# Fitting a minibinder to a strand edge on TsaE

An exposed β-strand offers backbone hydrogen bonds, but almost any other strand can supply those, so recognition also depends on the side chains. On TsaE, a tRNA threonylcarbamoyladenosine biosynthesis protein from Sphingorhabdus, such a strand lay among greasy patches, acidic groups and a few basic ones. The problem was to cover the hydrocarbon without stranding the charges.

Every structure and binding outcome here was computed, not measured.

Target sequence: MIVRTEAEMERLGFDLAGRVGPGQLVTLSGPLGAGKTVLSRAILRALGFDGDVSSPTYAIIHEYDEPAMRMPVVHADLYRLKAPGELYELGLFDDQASLKLVEWPEMGGQALLRVDVAITITPLADGSREVTINEKGM

Starting binder, 63 residues: MPKKSVRFRILESILKEDFGFTPETRRRIIRWAKEKGLEIRGRVYIFDSEEDFEEFERRFFKQ

The predicted pose of the binder on its target:
């Protein structure tokens, strides 16, 4: 699909939040500035997080678990991951009930081969985004 | 105002890359974490709030 604005990306995130469930692994791939964090934030807000989604520059994992949320969420940005084995030390999979939103999944190697929803965001020359969503069932 | 409930997990390797990291600094961090009741899991630092992370930064890396 083609997404032309940040508002359209936010709408997509709200729609996706209706199609995800506890314990699922959702990956977001694409270059820096593609909109992965905008989409992740939109999903998180749609699931009931009403705070600011901000982080220190060194944080790889943020855990969101508030009473108003439909499910707990682990948001991970693997851009700075040094080795795939570090995913298990980080405890990305410790909480089996949480939805995992993982940016830069290629840094995680074989630990991220079994994905429930794979999202790829490709910037186009006109400034829009081509968003490909592959849901597990294949 | 309710505080947001966001936990942070940070790799020691990233802290070493950004700030430098001596064995003495690590020993001080471990001592402080034990006193504070914070969790260090091998090379992963876990903070239960922004307030705890800000205290960590002030104590060890903000000069």
């Amino acid at each position: 699909m083609i997404v032309r604005t940040e508002a359209e990306m936010e709408r997509l995130g709200f729609d996706l939040a209706g199609r995800v469930g506890p314990g699922q692994l959702v990956t977001l791939s694409g270059p820096l500035g593609a909109g992965k964090t905008v989409l992740s934030r939109a999903i998180l807000r749609a699931l009931g997080f009403d705070g600011d989604v901000s982080s220190p520059t060194y944080a790889i994992i943020h855990e969101y678990d508030e009473p108003a949320m439909r499910m707990p969420v682990v948001h991970a940005d693997l851009y700075r991951l040094k080795a795939p084995g570090e995913l298990y030390e980080l405890g990305l999979f410790d909480d089996q009930a949480s939805l995992k939103l993982v940016e830069w999944p290629e840094m995680g190697g074989q630990a991220l081969l079994r994905v429930d929803v794979a999202i790829t965001i490709t910037p186009l020359a006109d400034g829009s985004r081509e968003v490909t969503i592959n849901e597990k069932g294949m | 105002m309710p505080k947001k409930s966001v936990r942070f997990r940070i790799l020691e390797s990233i802290l070493k890359e950004d700030f430098g990291f001596t064995p003495e600094t690590r020993r001080r961090i471990i001592r402080w974490a034990k006193e504070k009741g914070l969790e260090i899991r091998g090379r992963v630092y876990i903070f239960d709030s922004e307030e705890d992370f800000e205290e960590f930064e002030r104590r060890f890396f903000k000069q």

The binder's first strand paired with target residues I60 to E63, while its first and third helices approached the loop carrying target Y58. Each step was made on, and compared with, the best design so far, called the reference.

## Step 1: I10V

The predicted outcome for I10V, against the starting design, was a gain, and it became the reference. In the binder's first strand, valine lay against target Y58 and A59 just as isoleucine had. It kept the β-branching that suits strands and may have fitted more easily, though the contacts did not explain the gain.

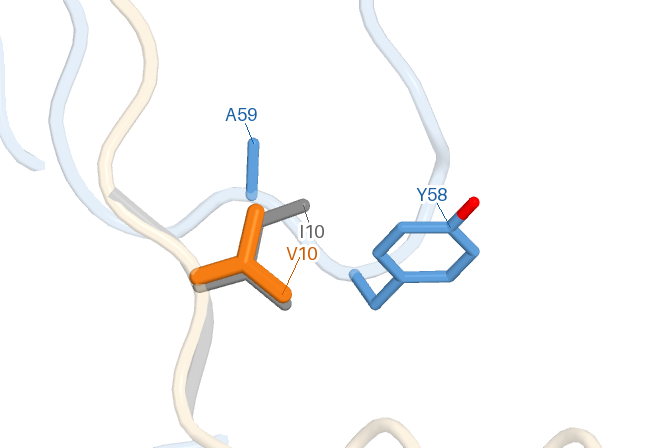
I10V beside target Y58 and A59, with the old side chain gray, the new one orange and target residues blue. Here and below, any dashes link polar atoms that lie close in one sampled model; only those that persist from model to model count as bonds in the text.

## Step 2: R7M + F8L + F53L

Calculations indicated that R7M + F8L + F53L strongly disfavored complex formation. No reliable binding arrangement emerged. In the reference, binder R7 had formed a salt bridge with target E63, while binder F8 and F53 both rested against target P56. A charge and two aromatic rings went together, so the blame could not be divided.

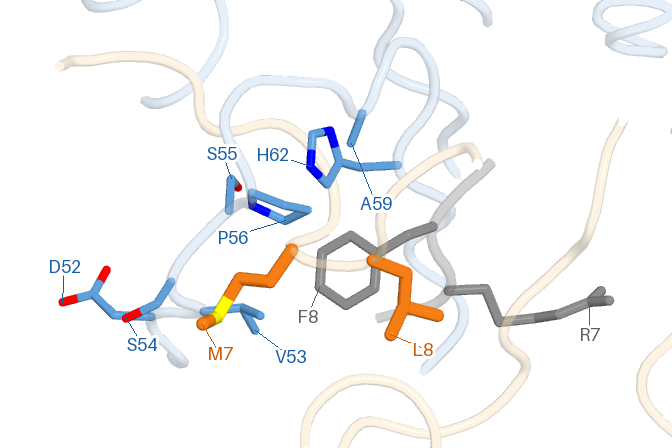
R7M and F8L laid onto the earlier design's pose, near target P56, A59 and H62.

## Step 3: R7K + F53Y

Compared with the reference, the binder carrying R7K + F53Y showed a loss of predicted affinity. Lysine kept the backbone pairing with target E63 but lost the salt bridge, suggesting that positive charge alone could not replace arginine's reach and shape. In the third helix, tyrosine stayed against target P56 and traded contact with Y58 for a hydrogen bond to its backbone. Binder E17 also lost its salt bridge to target R80.

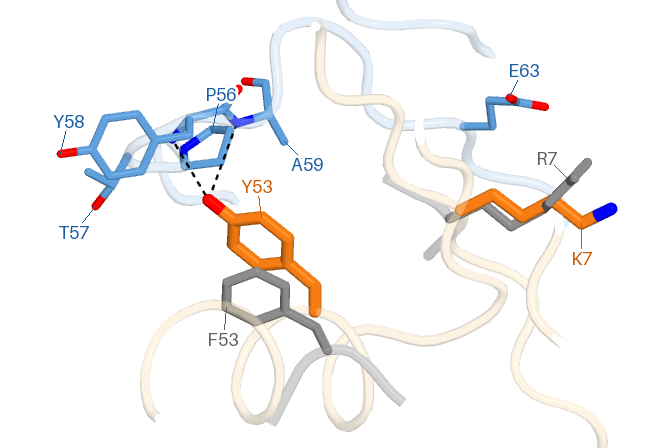
R7K and F53Y with target P56, T57, Y58, A59 and E63.

## Step 4: V6S + V10T + E17N

V6S + V10T + E17N led to a large predicted loss of affinity. The variant could not be placed on the target with confidence. Binder V6 had nestled among target F49, H62 and Y64, V10 had met target Y58 and A59, and E17 had paired with target R80 and K82. Neutral polar replacements probably suited neither the greasy patches nor the basic one.

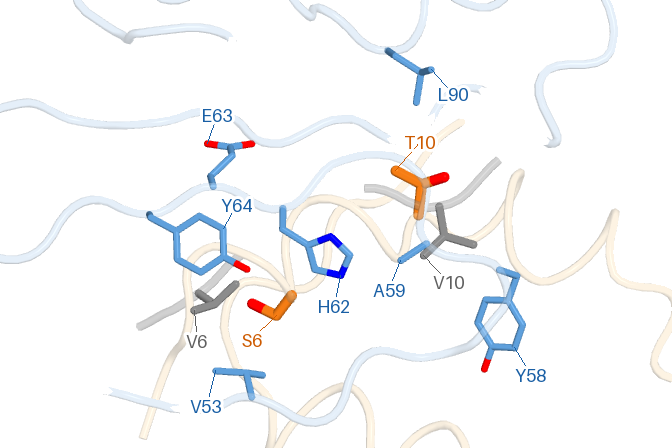
V6S and V10T laid onto the earlier design's pose, near target Y58, A59, H62 and Y64.

## Step 5: S13L + R41Y

Following S13L + R41Y, the modelled complex was much less stable. Its geometry was too uncertain to read. Binder S13, in the first helix, had hydrogen-bonded to target E86, and loop residue R41 had formed a salt bridge with target D94. Both acids may have been left poorly partnered.

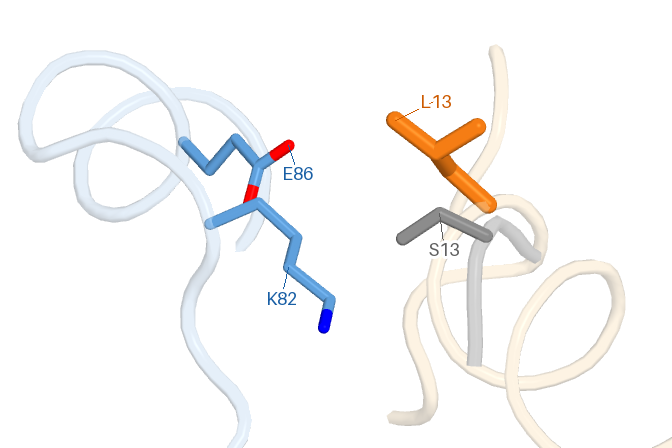
S13L near target K82 and E86.

## Step 6: L11I + I14V + F53Y

Adding L11I + I14V + F53Y was expected to tighten binding, and all three were carried forward. Binder residue 11 shifted from target I60 toward E89 while keeping E86 and L90. V14 retained target Y58, I60 and R80. Binder Y53 hydrogen-bonded to the backbone of target T57 and Y58, which phenylalanine's side chain cannot do, and binder D18 swapped a salt bridge with target R80 for a hydrogen bond to Y58.

F53Y had now appeared in both a loss and a gain, which cast suspicion on R7K in step 3 without proving it.

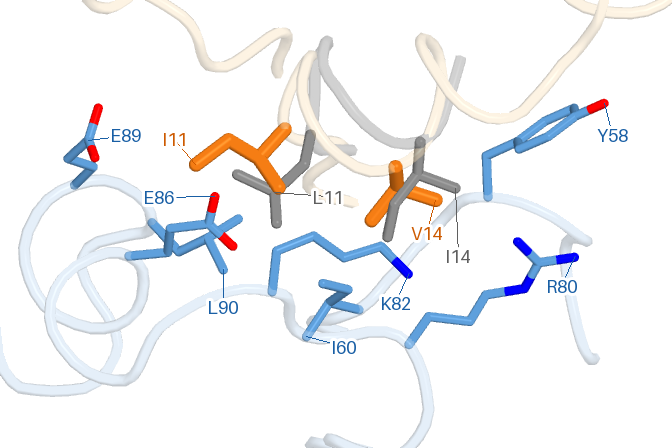
L11I and I14V among target Y58, I60, R80, E86, E89 and L90.

## Step 7: K4G + F61L

The computed outcome for K4G + F61L was a wash, so the reference stayed. Binder residue 4, in a loop, went from no lasting contact to grazing target E66. Leucine at binder position 61 met target Y58 as phenylalanine had. Binder D18 and E57 lost hydrogen bonds to that target loop, with little apparent net cost.

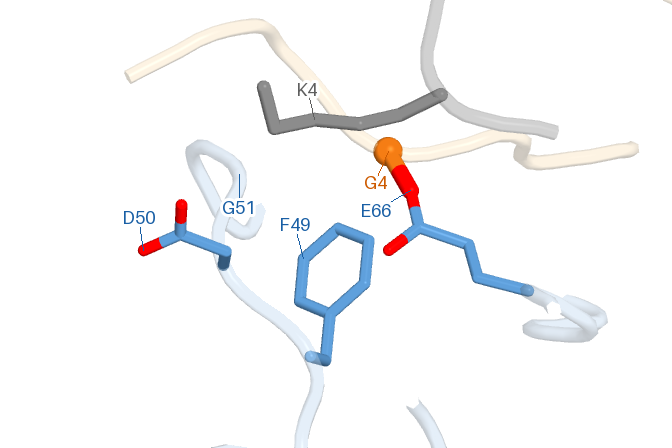
K4G near target F49, D50, G51 and E66.

## Step 8: K4G + E50P

Calculations indicated that K4G + E50P favored complex formation, and this became the reference. Neither new residue held on to the target, and binder E50 had only brushed target S54. Proline near the start of the third helix may have steadied it, but the contacts offered no explanation and neither substitution was tested alone.

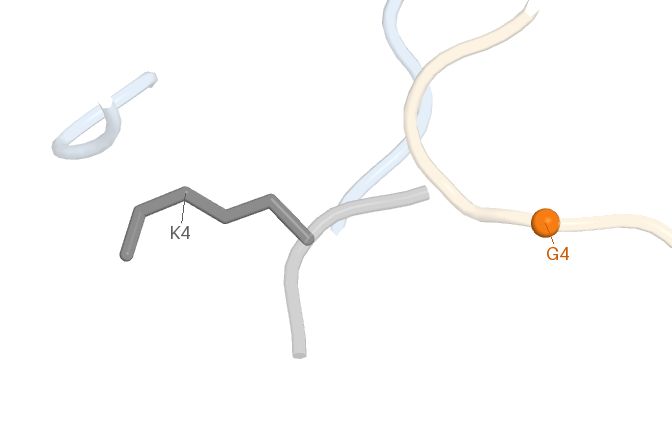
K4G with the old binder laid onto the new pose and no target residue close enough to draw.

## Step 9: F8L + S13G + E57Q

Against the reference, the binder carrying F8L + S13G + E57Q showed a large drop in predicted affinity. Binder L8 still reached target P56, A59 and H62, though with a smaller side chain. Glycine gave up serine's hydrogen bond to target E86 and may have loosened the first helix. Binder Q57 lost glutamate's hydrogen bonds to target T57, and the salt bridge from binder R7 to target E63 also vanished.

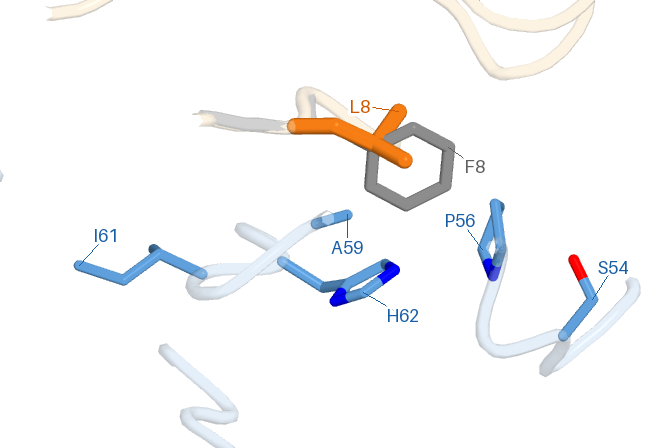
F8L with target P56, A59 and H62.

## Step 10: R43N + Y53L

R43N + Y53L produced a steep predicted loss of affinity. Binder loop residue R43 had formed salt bridges with target E86 and E89, whereas the short, neutral asparagine scarcely reached E89. Binder L53 touched target P56 and Y58 but had no hydroxyl for the loop backbone. Either loss could have mattered, as could the broken salt bridge between binder R7 and target E63.

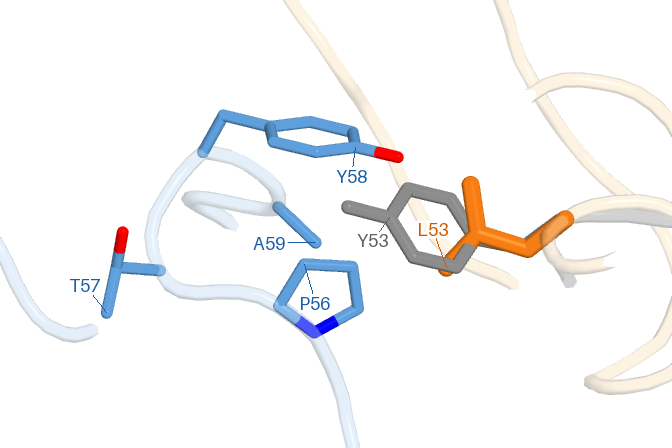
Y53L beside target P56, T57, Y58 and A59.

## Step 11: R43N + Y53L + E57K

With R43N + Y53L + E57K, the modelled complex was far less stable. The losses at binder positions 43 and 53 recurred, and lysine gave up the hydrogen bonds to target T57, only skimming Y58. Since the other two substitutions had already fared badly, this said little about E57K itself.

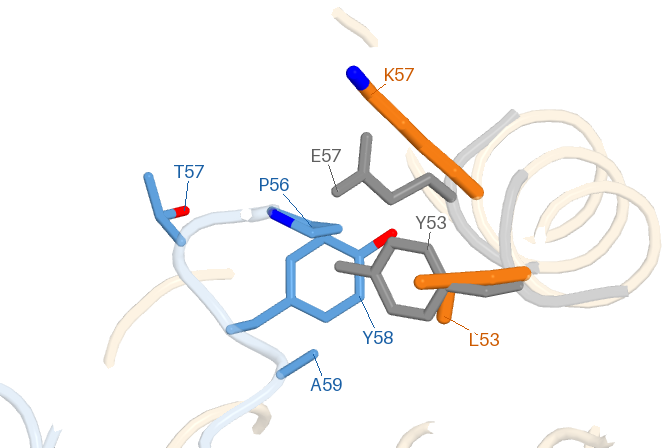
Y53L and E57K beside target P56, T57, Y58 and A59.

## Step 12: F19P + G20N

F19P + G20N was expected to make binding tighter, and both were kept. These binder loop positions had no lasting target contact before or after, but nearby E17 gained a salt bridge to target R80. A reshaped loop may have positioned the first helix better.

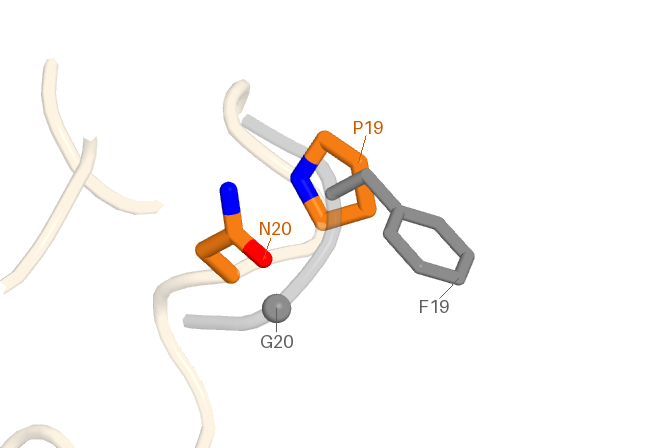
F19P and G20N, with no target residue close enough to draw.

## Step 13: P23E + D52E

For P23E + D52E, the predicted result was essentially a tie, leaving the reference in place. These positions, in the binder's second and third helices, stayed clear of the target, consistent with their tolerance.

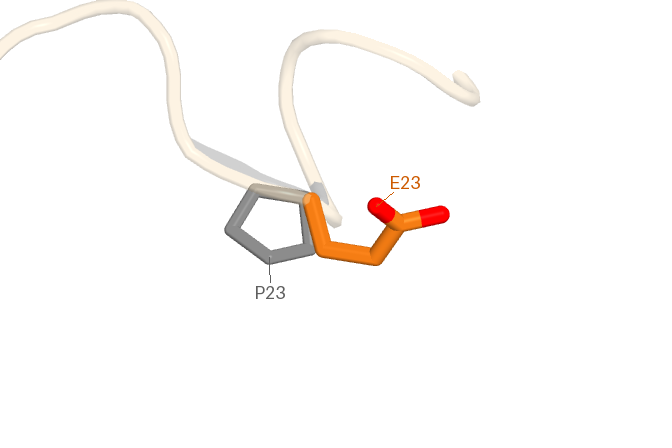
P23E, with no target residue close enough to draw.

## Step 14: S5M + E17W

Calculations indicated that S5M + E17W disfavored complex formation. Binder M5 kept its backbone hydrogen bond to target D65 but lost contact with E66. Tryptophan still leaned on target K82 but could not reproduce glutamate's salt bridges to R80 and K82, a plausible cost at a basic patch.

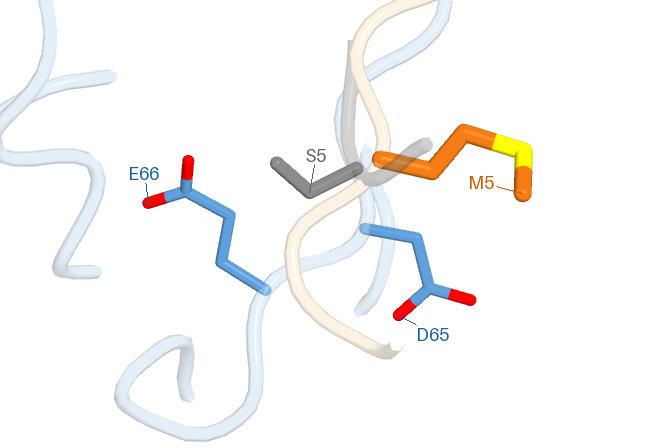
S5M beside target D65 and E66.

## Step 15: S5E + R7L

Relative to the reference, the binder carrying S5E + R7L had much lower predicted affinity. Backbone pairing with target D65 and E63 survived, but leucine lost the E63 salt bridge and glutamate lost serine's contact with target E66. Removing a positive charge and adding a negative one probably suited this acidic stretch poorly.

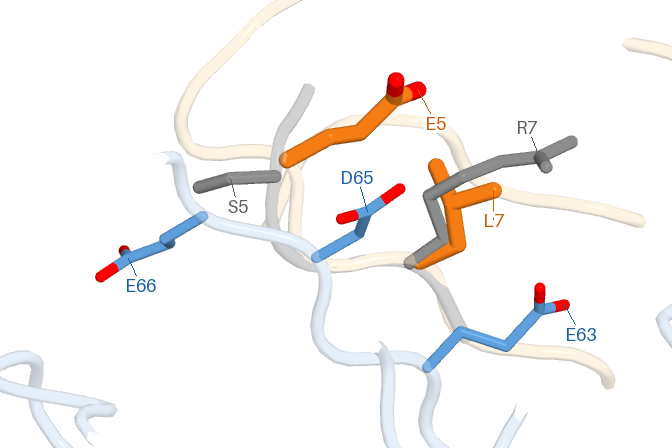
S5E and R7L facing target E63, D65 and E66.

## Step 16: I11L + R43N + Y53L

I11L + R43N + Y53L brought a large predicted loss of affinity. Binder residue 11 moved back from target E89 to I60. Again N43 lacked the salt bridges to target E86 and E89, and L53 lacked the hydrogen bonds to the target loop. Binder R7 kept its salt bridge this time, so that break was not needed for a poor result.

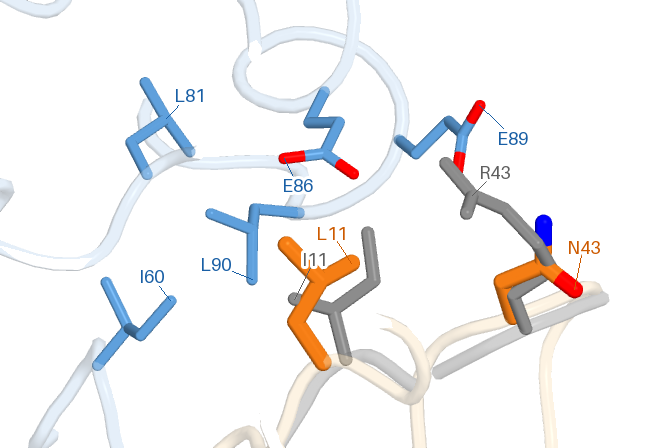
I11L and R43N among target I60, E86, E89 and L90.

## Step 17: E57L

Following E57L, the modelled complex was about equally stable, and the reference was retained. Leucine lost the hydrogen bonds to target T57 and only grazed the loop, while binder Y53 shifted a backbone hydrogen bond from target Y58 to A59. Glutamate's bonds thus looked dispensable, suggesting that the losses in steps 9 and 11 arose mainly elsewhere.

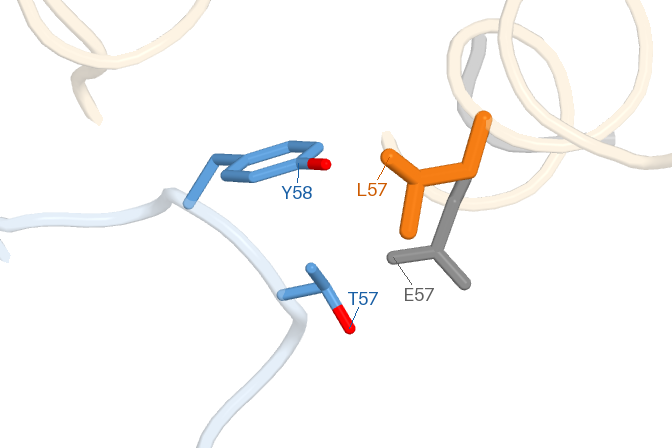
E57L beside target T57 and Y58.

## Step 18: F8W + E17Q

Adding F8W + E17Q was expected to weaken binding greatly. Tryptophan met the same target residues as phenylalanine, P56, A59 and H62, so any crowding was not evident from the contacts. Glutamine replaced the salt bridges to target R80 and K82 with a hydrogen bond to R80's backbone, probably a poor exchange.

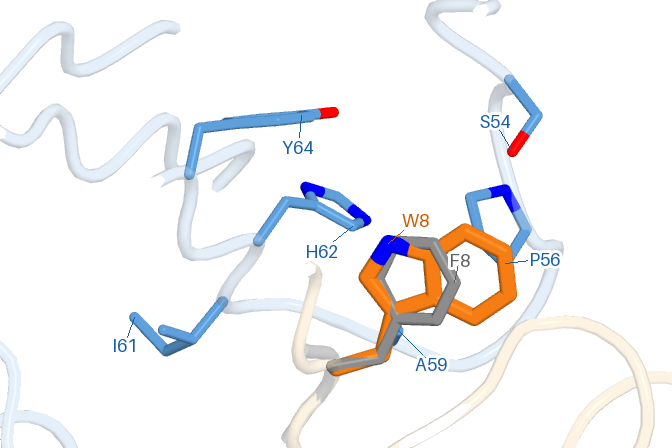
F8W with target P56, A59 and H62.

## Step 19: R7F + V14H

The computed outcome for R7F + V14H was a large loss. Phenylalanine kept the strand pairing but not the salt bridge to target E63. Histidine gained hydrogen bonds to target R80 and the Y58 backbone while losing valine's contact with I60. The new polar bonds apparently did not repay the lost charge pair and hydrophobic contact.

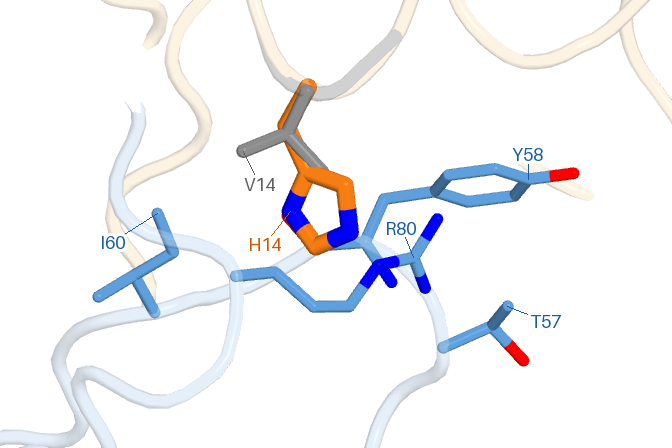
R7F + V14H, showing V14H among target T57, Y58, I60 and R80.

## The resulting design

The best design came from step 12 and carried K4G + I10V + L11I + I14V + F19P + G20N + E50P + F53Y. It was predicted to bind far better than the start, with a confidently modelled interface.

Final sequence: MPKGSVRFRVIESVLKEDPNFTPETRRRIIRWAKEKGLEIRGRVYIFDSPEDYEEFERRFFKQ

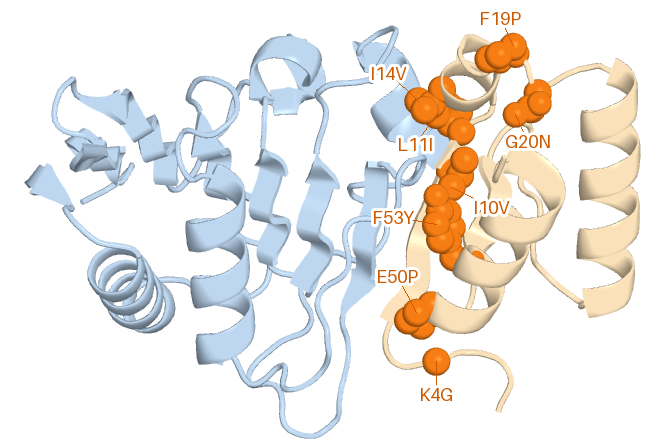
The final complex, with the target pale blue, the binder pale orange and side chains that differ from the start as orange spheres.

## What this target wants

The predictions favored a binder strand paired with the target backbone through positions 5, 7 and 9, with hydrophobic side chains around it. Binder V6 met target F49 and Y64, and F8 covered target P56, A59 and H62. Compact, branched V10, I11 and V14 fitted the surface from target Y58 and I60 to L90. Only I10V was isolated as a gain, so most of these preferences remained inferences.

Around that core, the models favored complementary polar groups: binder R7 for target E63, R43 for E86 and E89, R41 for D94, S13 for E86, and E17 for R80 and K82. Binder R9, never varied, bridged to target E63 and D94. Tyrosine at binder position 53 offered a ring for target P56 and a hydroxyl for the adjoining backbone.

Binder positions 23, 52 and 57 tolerated some change, and substitutions outside direct contact could help. The predictions argued against removing the charge pairs, replacing R7 even with lysine, making the hydrophobic positions polar, resizing F8, or putting leucine at position 53.